A loop phenylalanine, with a leucine beside it, lay at the heart of the modelled site on a DUF1499 domain-containing protein from Methylococcaceae, the target of a designed nanobody (VHH). All structures and effects described here were predicted rather than measured, and real binding may differ.

Target sequence: MASSRISDCPASPNCVSSGSSDQDHYVDPFPVGVAAEEAWTILKRALESEPRVRVVEEDRERWYLRAEATSRLFRFVDDVEFQLVPEQRLMHVRSASRVGYWDLGVNRRRIERLREVLKREGLGR

Starting nanobody: AVQLQASGGGFVQPGGSLRLSCAASGFTLSPYVMGWFRQAPGKEREFVSAIFADGRSTYYADSVKGRFTISRDNSKNTVYLQMNSLRAEDTATYYCAAEFLDEDYYLTDYLYAYWGQGTQVTVSS

Modelled complex:
Amino acid sequence: MASSRISDCPASPNCVSSGSSDQDHYVDPFPVGVAAEEAWTILKRALESEPRVRVVEEDRERWYLRAEATSRLFRFVDDVEFQLVPEQRLMHVRSASRVGYWDLGVNRRRIERLREVLKREGLGR
Amino acid sequence: AVQLQASGGGFVQPGGSLRLSCAASGFTLSPYVMGWFRQAPGKEREFVSAIFADGRSTYYADSVKGRFTISRDNSKNTVYLQMNSLRAEDTATYYCAAEFLDEDYYLTDYLYAYWGQGTQVTVSS
Repeated sequence: MASSRISDCPASPNCVSSGSSDQDHYVDPFPVGVAAEEAWTILKRALESEPRVRVVEEDRERWYLRAEATSRLFRFVDDVEFQLVPEQRLMHVRSASRVGYWDLGVNRRRIERLREVLKREGLGR
Repeated sequence: AVQLQASGGGFVQPGGSLRLSCAASGFTLSPYVMGWFRQAPGKEREFVSAIFADGRSTYYADSVKGRFTISRDNSKNTVYLQMNSLRAEDTATYYCAAEFLDEDYYLTDYLYAYWGQGTQVTVSS
């Protein structure tokens, strides 16, 4: 499987990815302890409850989803991507800003907050 | 008391220059995206310029690119807008604004846009 997984990050620090080989950009994928269909339902429900987050691309056949997180005032967009890999029991993730250079850790904190939300909703069970 | 104090407006001839300043008090602007909006009578408020916390990433509305320069001096808790080659259509009240991009934490007091009082710029033909 050398193709189309969650991609690495560019050099700028405003990106985290479970596909990164660089520890400064690396973030753990989400552990998945439920069936793929239930995991997907849990993910989509969590994203729908997030302020200013909109699902903009969904490929159910590949278990891939991309959302846009938009800032309140200046409307800057971060891309948040999810790749469920049922055979690995993992959900790979990426959160990256489209513009700017330093994000002051916003993309990493977004992923870690989602990890906790999804854990509470039963993703890892 | 959190305050953004915009100043430096005035009357200027077409082709002239002005420098706007926006000083923050009651909070430290260093982690914020800072920027400017403007509103002419009878028109909607429009984006002018933004500068990220890193002081490197700057963005401009097309109508002002090449003429306006945004900068920040975190040691003075101040953001600036240098306006050159001014035109009649630049006449507006200019507002300074701050946005804390990390909306994912329980920092409810800090998830906000702050708005300054406006400063009037009038370009007299």

Residues were numbered sequentially along each chain, not by an antibody scheme. In the starting design, which served as the first lead, binder V33, F37, F47 and A50 surrounded target F74, while binder F37, A113 and W115 met target L73. Binder E99 hydrogen-bonded to target S71 and the backbone of R72, L73 and F74. CDR2 covered target F76 and the loop from V99 to W102, and acidic CDR3 residues reached toward target arginines.

The first variant carried D109→E + Y112→R + A113→V in CDR3. Of the original residues, only A113 had a steady contact, with target L73. The combination was expected to enhance affinity and became the current lead. E109 formed a salt bridge with target R72, V113 packed against R72 and L73, and binder R112 also lay against R72 despite their like charges. The longer acid and larger hydrophobic side chain may have outweighed that repulsion.

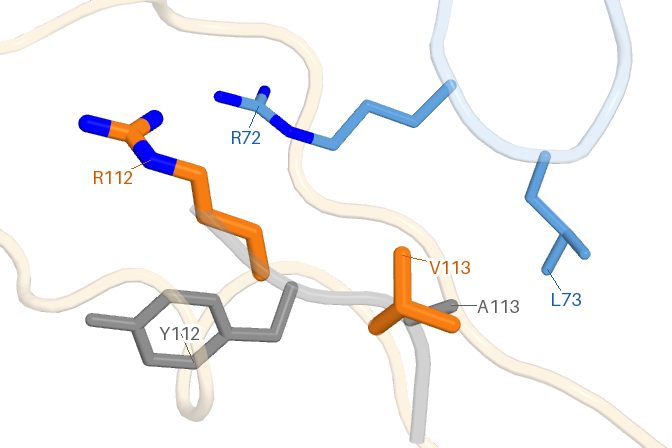
A113→V and Y112→R beside target R72 and L73, with old side chains in gray, new ones in orange and target residues in blue. Here and below, any dashes link polar atoms that lie close in one sampled model; the discussion ignores those that don't recur across predictions.

In M34→D + A97→L + R112→Y, the outgoing methionine had grazed target F74, the alanine had grazed L73 and F74, and the arginine had rested on R72. A large reduction in affinity was expected, and the lead was kept. No reliable binding pose emerged. Position 34 usually points into the nanobody core, where a charge could have disturbed the fold.

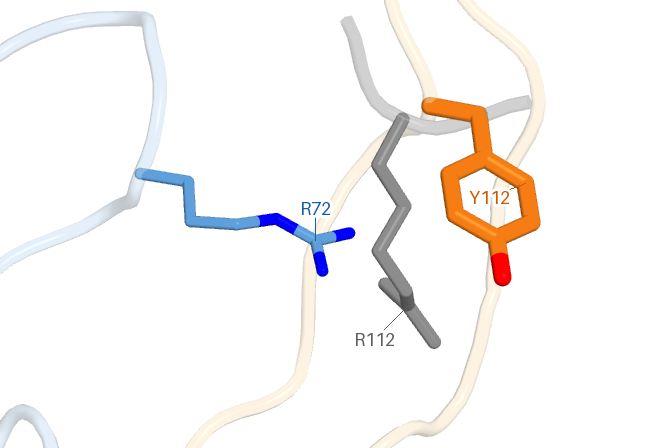
Binder R112→Y next to target R72.

G35→M + F52→E + A53→S altered a glycine at the edge of target F74, a phenylalanine lying on target F76, V99 and G100, and an alanine with no steady partner. This variant was expected to reduce affinity sharply and could not be placed with confidence. Glutamate plausibly suited the nonpolar patch poorly, and methionine may have crowded F74.

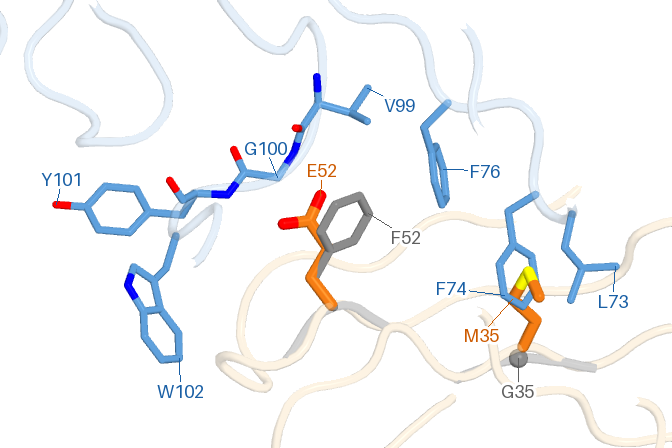
F52→E and G35→M overlaid on the lead's pose, near target F74, F76, V99 and G100.

Next came F100→N + E103→V. Binder F100 had no stable contact, whereas E103 formed salt bridges with target R52 and R72. The pair was expected to enhance affinity and was carried forward. N100 remained free of the target, and V103 packed on the helical target residues R109 and R110, although binder D102 and R112 lost some packing. Arginine has a hydrocarbon stem as well as a charge, and contact with those stems may have been worth more here than the salt bridges.

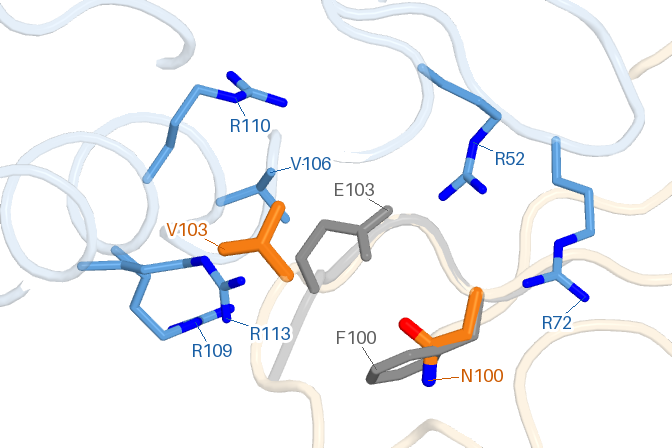
E103→V and F100→N with target R52, R72, R109 and R110.

E99→Y + D102→S + V113→W replaced the glutamate bonded to target S71 through F74, an aspartate paired with target R109, and the valine on target R72 and L73. Expected affinity was greatly reduced, and no dependable complex was predicted. Lost polar contacts and added aromatic bulk against the loop were both plausible causes.

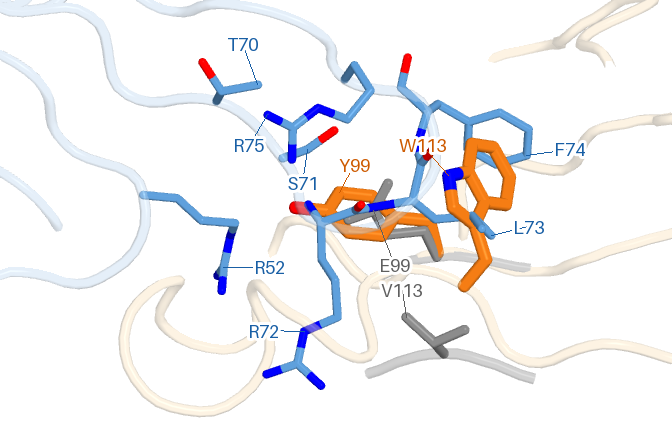
E99→Y and V113→W superposed on the lead's pose, along target T70 to R75.

Before the mutations V33→M + Y105→L + R112→D, binder V33 touched target F74, Y105 touched target P51, and R112 sat near target R72. The variant was expected to reduce affinity substantially. M33 reached both F74 and F76, and binder T108 met target R52, but L105 and D112 had no steady partners and binder D102 lost its salt bridge to target R109. The added packing apparently could not offset the changes along CDR3.

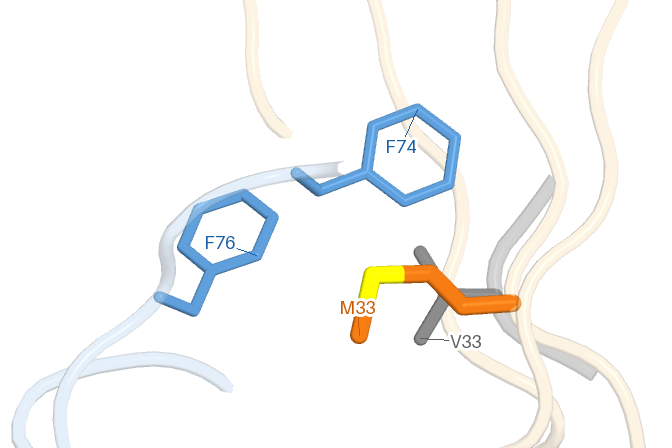
V33→M beside target F74 and F76.

L29→I + A97→V + Y105→K changed a CDR1 leucine without a steady contact, the alanine that skimmed target L73 and F74, and the tyrosine on target P51. Expected to enhance affinity, it became the current lead. V97 now packed on L73 and F74, and binder A53 gained contact with target L104. I29 stayed off the target, and K105 approached the like-charged target R120. Better filling around L73 and F74 seemed the likeliest explanation, though valine was not tested alone.

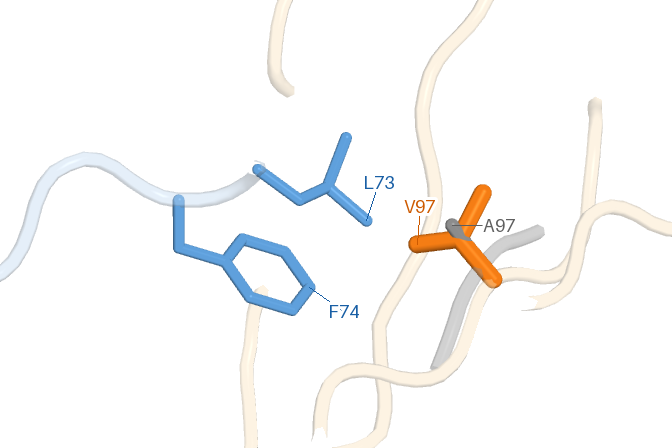
A97→V with target L73 and F74.

G35→N + E99→V + E109→D involved the glycine bordering target F74, the glutamate that held that loop's backbone, and the glutamate paired with target R72. A steep reduction in affinity was expected, with the nanobody's placement left uncertain. A valine side chain cannot accept hydrogen bonds, which probably left the loop without its anchor.

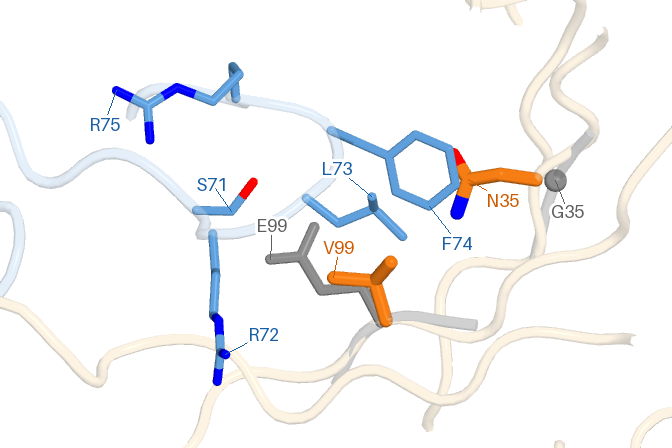
E99→V and G35→N laid onto the lead's pose, beside target S71 to R75.

In M34→L + F52→N + V97→W, the original residues had respectively brushed target F74, covered F76, V99 and G100, and packed on L73 and F74. These mutations were expected to reduce affinity greatly and gave no trustworthy pose. Tryptophan may have overfilled a space that accommodated valine, while asparagine offered little to replace the phenyl ring.

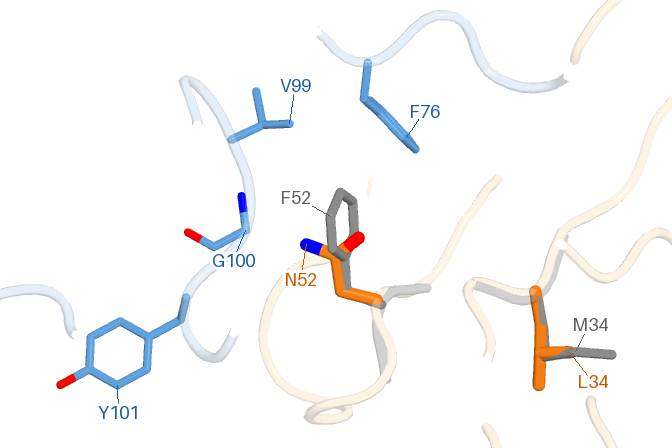
F52→N and M34→L on the lead's pose, with target F76 and V99 to Y101.

Another variant combined F52→R + L101→V + V113→E. Binder F52 lay on the patch around target F76, L101 lightly touched target S71, F76 and V106, and V113 met target R72 and L73. Expected affinity fell far below that of the lead, and the binding geometry was unresolved. Placing charges at two packing positions was a likely cause.

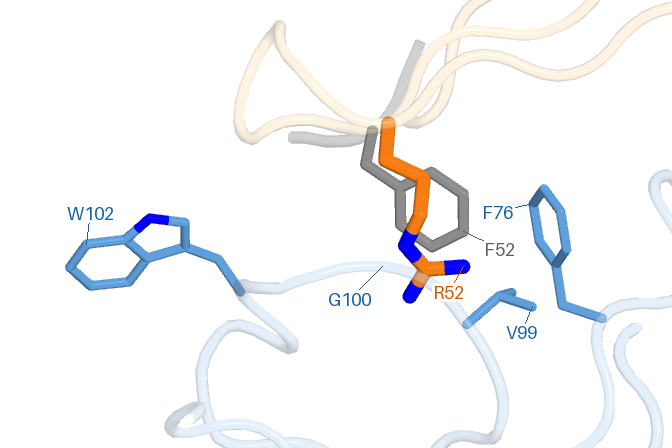
Binder F52→R among target F76, V99, G100 and W102.

V33→Y + S57→R enlarged a valine against target F74 and a serine that touched target G100 and hydrogen-bonded to the Y101 backbone. The pair was expected to reduce affinity severely. No convincing pose was found, perhaps because these close-fitting positions lacked room for such large side chains.

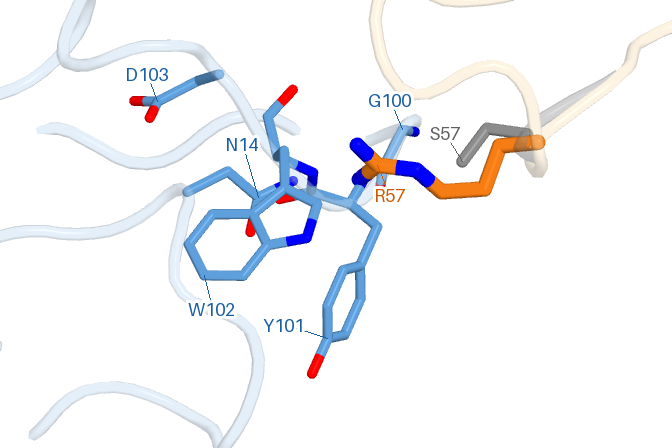
S57→R overlaid on the lead's pose, near target N14 and G100 to D103.

With A50→L + F52→R + E99→Y, an alanine touching target F74 and F76 was replaced along with the phenylalanine over F76 and the glutamate bonded to S71 through F74. A large reduction in affinity was expected, and the complex could not be modelled reliably. The mutations probably disrupted nonpolar packing and backbone recognition together.

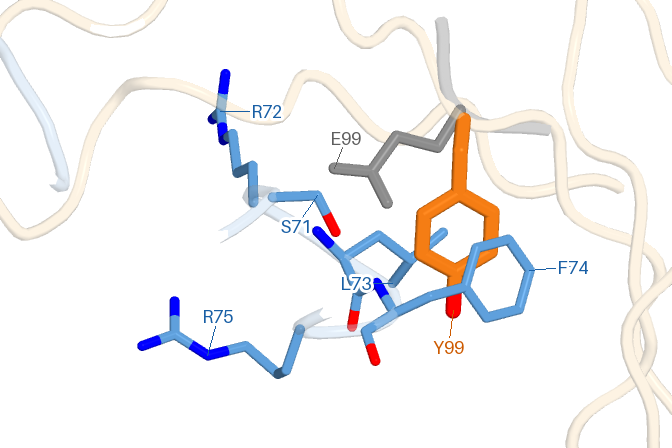
E99→Y superposed on the lead's pose, against target S71 to R75.

D54→L + S57→D + Y59→H lay wholly in CDR2. All three original residues hydrogen-bonded to the target backbone: D54 at Y101 and W102, S57 at Y101, and Y59 at G100. The variant was expected to reduce affinity and was set aside. Packing on target W102, G100 and V99 persisted, but those hydrogen bonds gave way to a link from D57 to the G100 backbone. The sparser polar network may explain the decline.

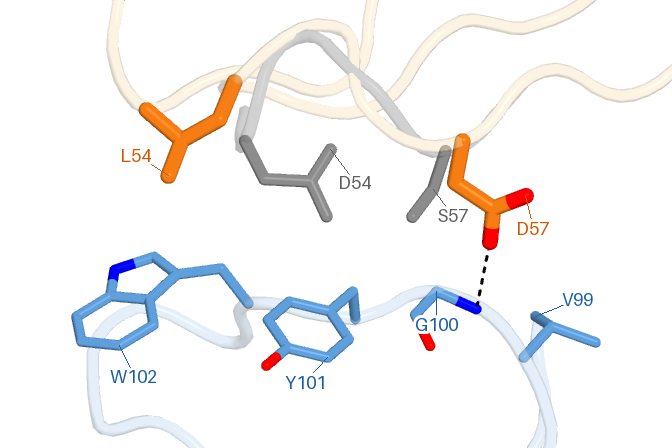
S57→D and D54→L along target V99 to W102.

G35→N + F52→N + D54→L exchanged the glycine near target F74, the ring on target F76, V99 and G100, and the aspartate bonded to target Y101 and W102. It was expected to reduce affinity strongly and yielded no well-defined pose. CDR2 had presumably lost both packing and hydrogen bonds to the same target loop.

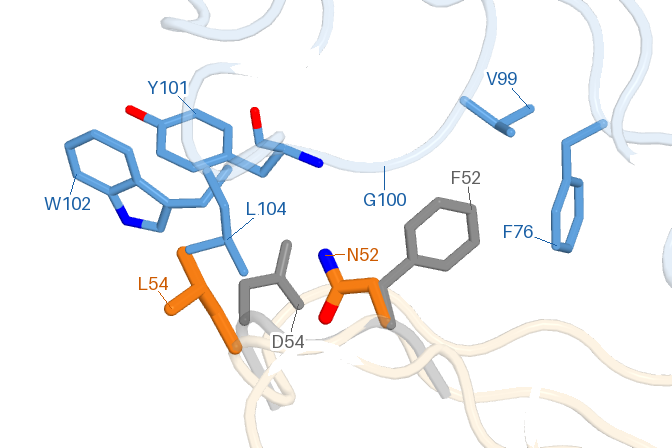
F52→N and D54→L placed on the lead's pose, with target F76, V99 to W102, and L104.

R56→I + Y110→E + L111→E changed three residues that had no steady target contact. This variant was expected to enhance affinity and became the current lead. I56 packed against target Y101, while neither glutamate found a stable partner. The new hydrophobic contact may have helped, as may extra negative charge near an arginine-rich surface, but their contributions were not separated.

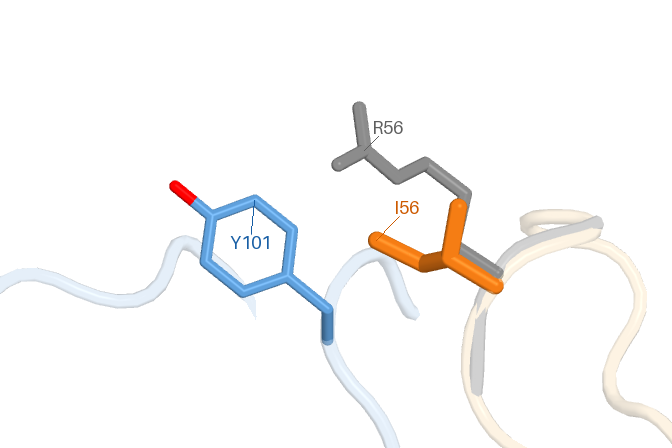
R56→I next to target Y101.

V103→E + E109→D + V113→A restored three starting residues. In the lead, V103 packed on target R109 and R110, E109 bridged target R52 and R72, and V113 touched target R72 and L73. The reversions were expected to reduce affinity greatly. E103 regained its salt bridges to R52 and R72, but D109 paired only with R72, A113 touched only L73, and binder F37 and V97 lost contact with L73. The recovered charge pairs seemingly did not compensate for looser packing.

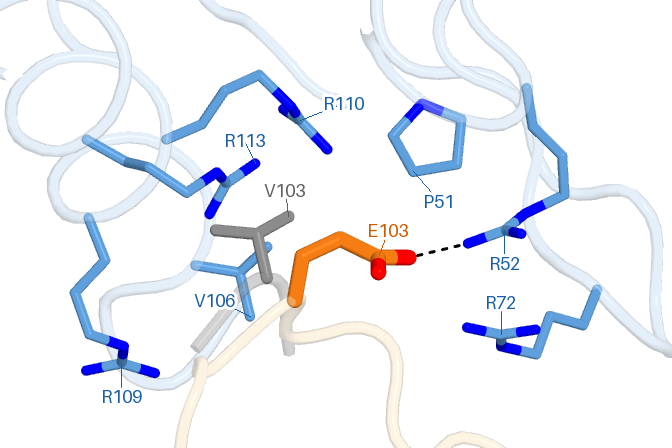
V103→E with target R52, R72, R109 and R110.

E99→T + D102→E shortened the residue bonded to target S71 through F74 and lengthened the one that touched target V106 and paired with R109. Expected affinity was much reduced, and the lead was retained. In a shifted pose, E102 kept the salt bridge and T99 still packed on L73 and F74, but without the glutamate's hydrogen bonds. Binder D104 now bonded to target S71, while CDR2 lost contacts at target V99, Y101 and L104. This suggested that E99 had helped to position the whole interface.

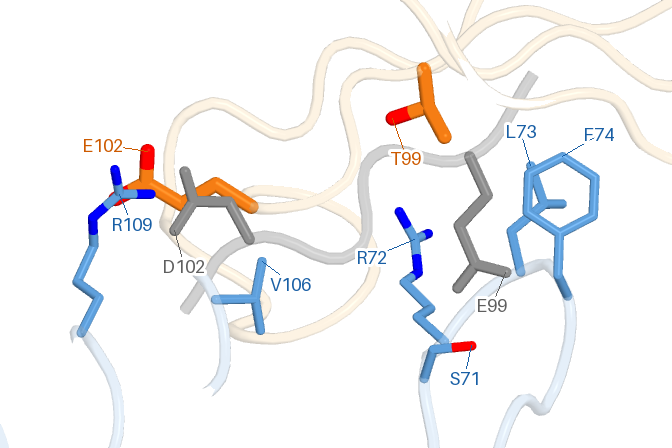
E99→T and D102→E with target S71 to F74, V106 and R109.

The best design overall was the lead established by R56→I + Y110→E + L111→E, with predicted affinity far above that of the starting nanobody. In full, it carried L29→I + R56→I + A97→V + F100→N + E103→V + Y105→K + D109→E + Y110→E + L111→E + Y112→R + A113→V, and its interface was predicted with confidence.

Final nanobody: AVQLQASGGGFVQPGGSLRLSCAASGFTISPYVMGWFRQAPGKEREFVSAIFADGISTYYADSVKGRFTISRDNSKNTVYLQMNSLRAEDTATYYCVAENLDVDKYLTEEERVYWGQGTQVTVSS

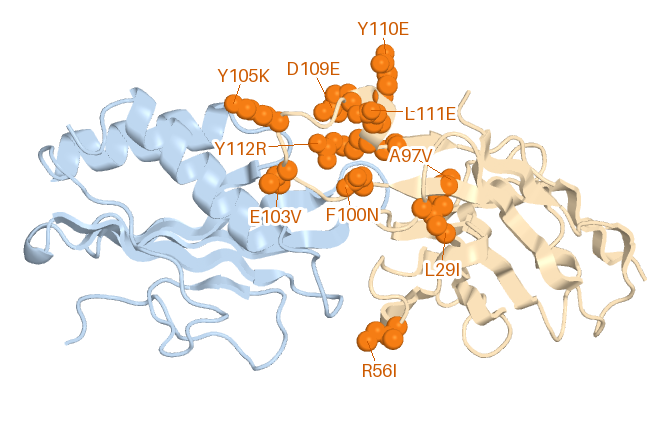
The whole final complex, with the target in pale blue, the binder in pale orange and side chains that differ from the start as orange spheres.

Overall, the predictions favored a snug hydrophobic enclosure for target L73 and F74, built from binder V33, F37, F47, A50 and W115 and completed by valines at 97 and 113. They also favored glutamate at binder position 99 to hydrogen-bond to that loop, and phenylalanine at 52 to cover target F76, V99 and G100. Every variant that replaced either had much lower expected affinity, although each also carried other mutations.

Along target G100 to W102, the preferred binder kept D54, S57 and Y59 for backbone hydrogen bonds, with isoleucine at 56 against target Y101. The target's arginines were best met by a mixture of acids at binder positions 102 and 109 and a small hydrophobic residue at 103. The predictions disfavored combinations that put bulky side chains around L73 and F74, introduced charge at core or packing positions, removed hydrogen bonds to the target backbone, or traded close packing for salt bridges.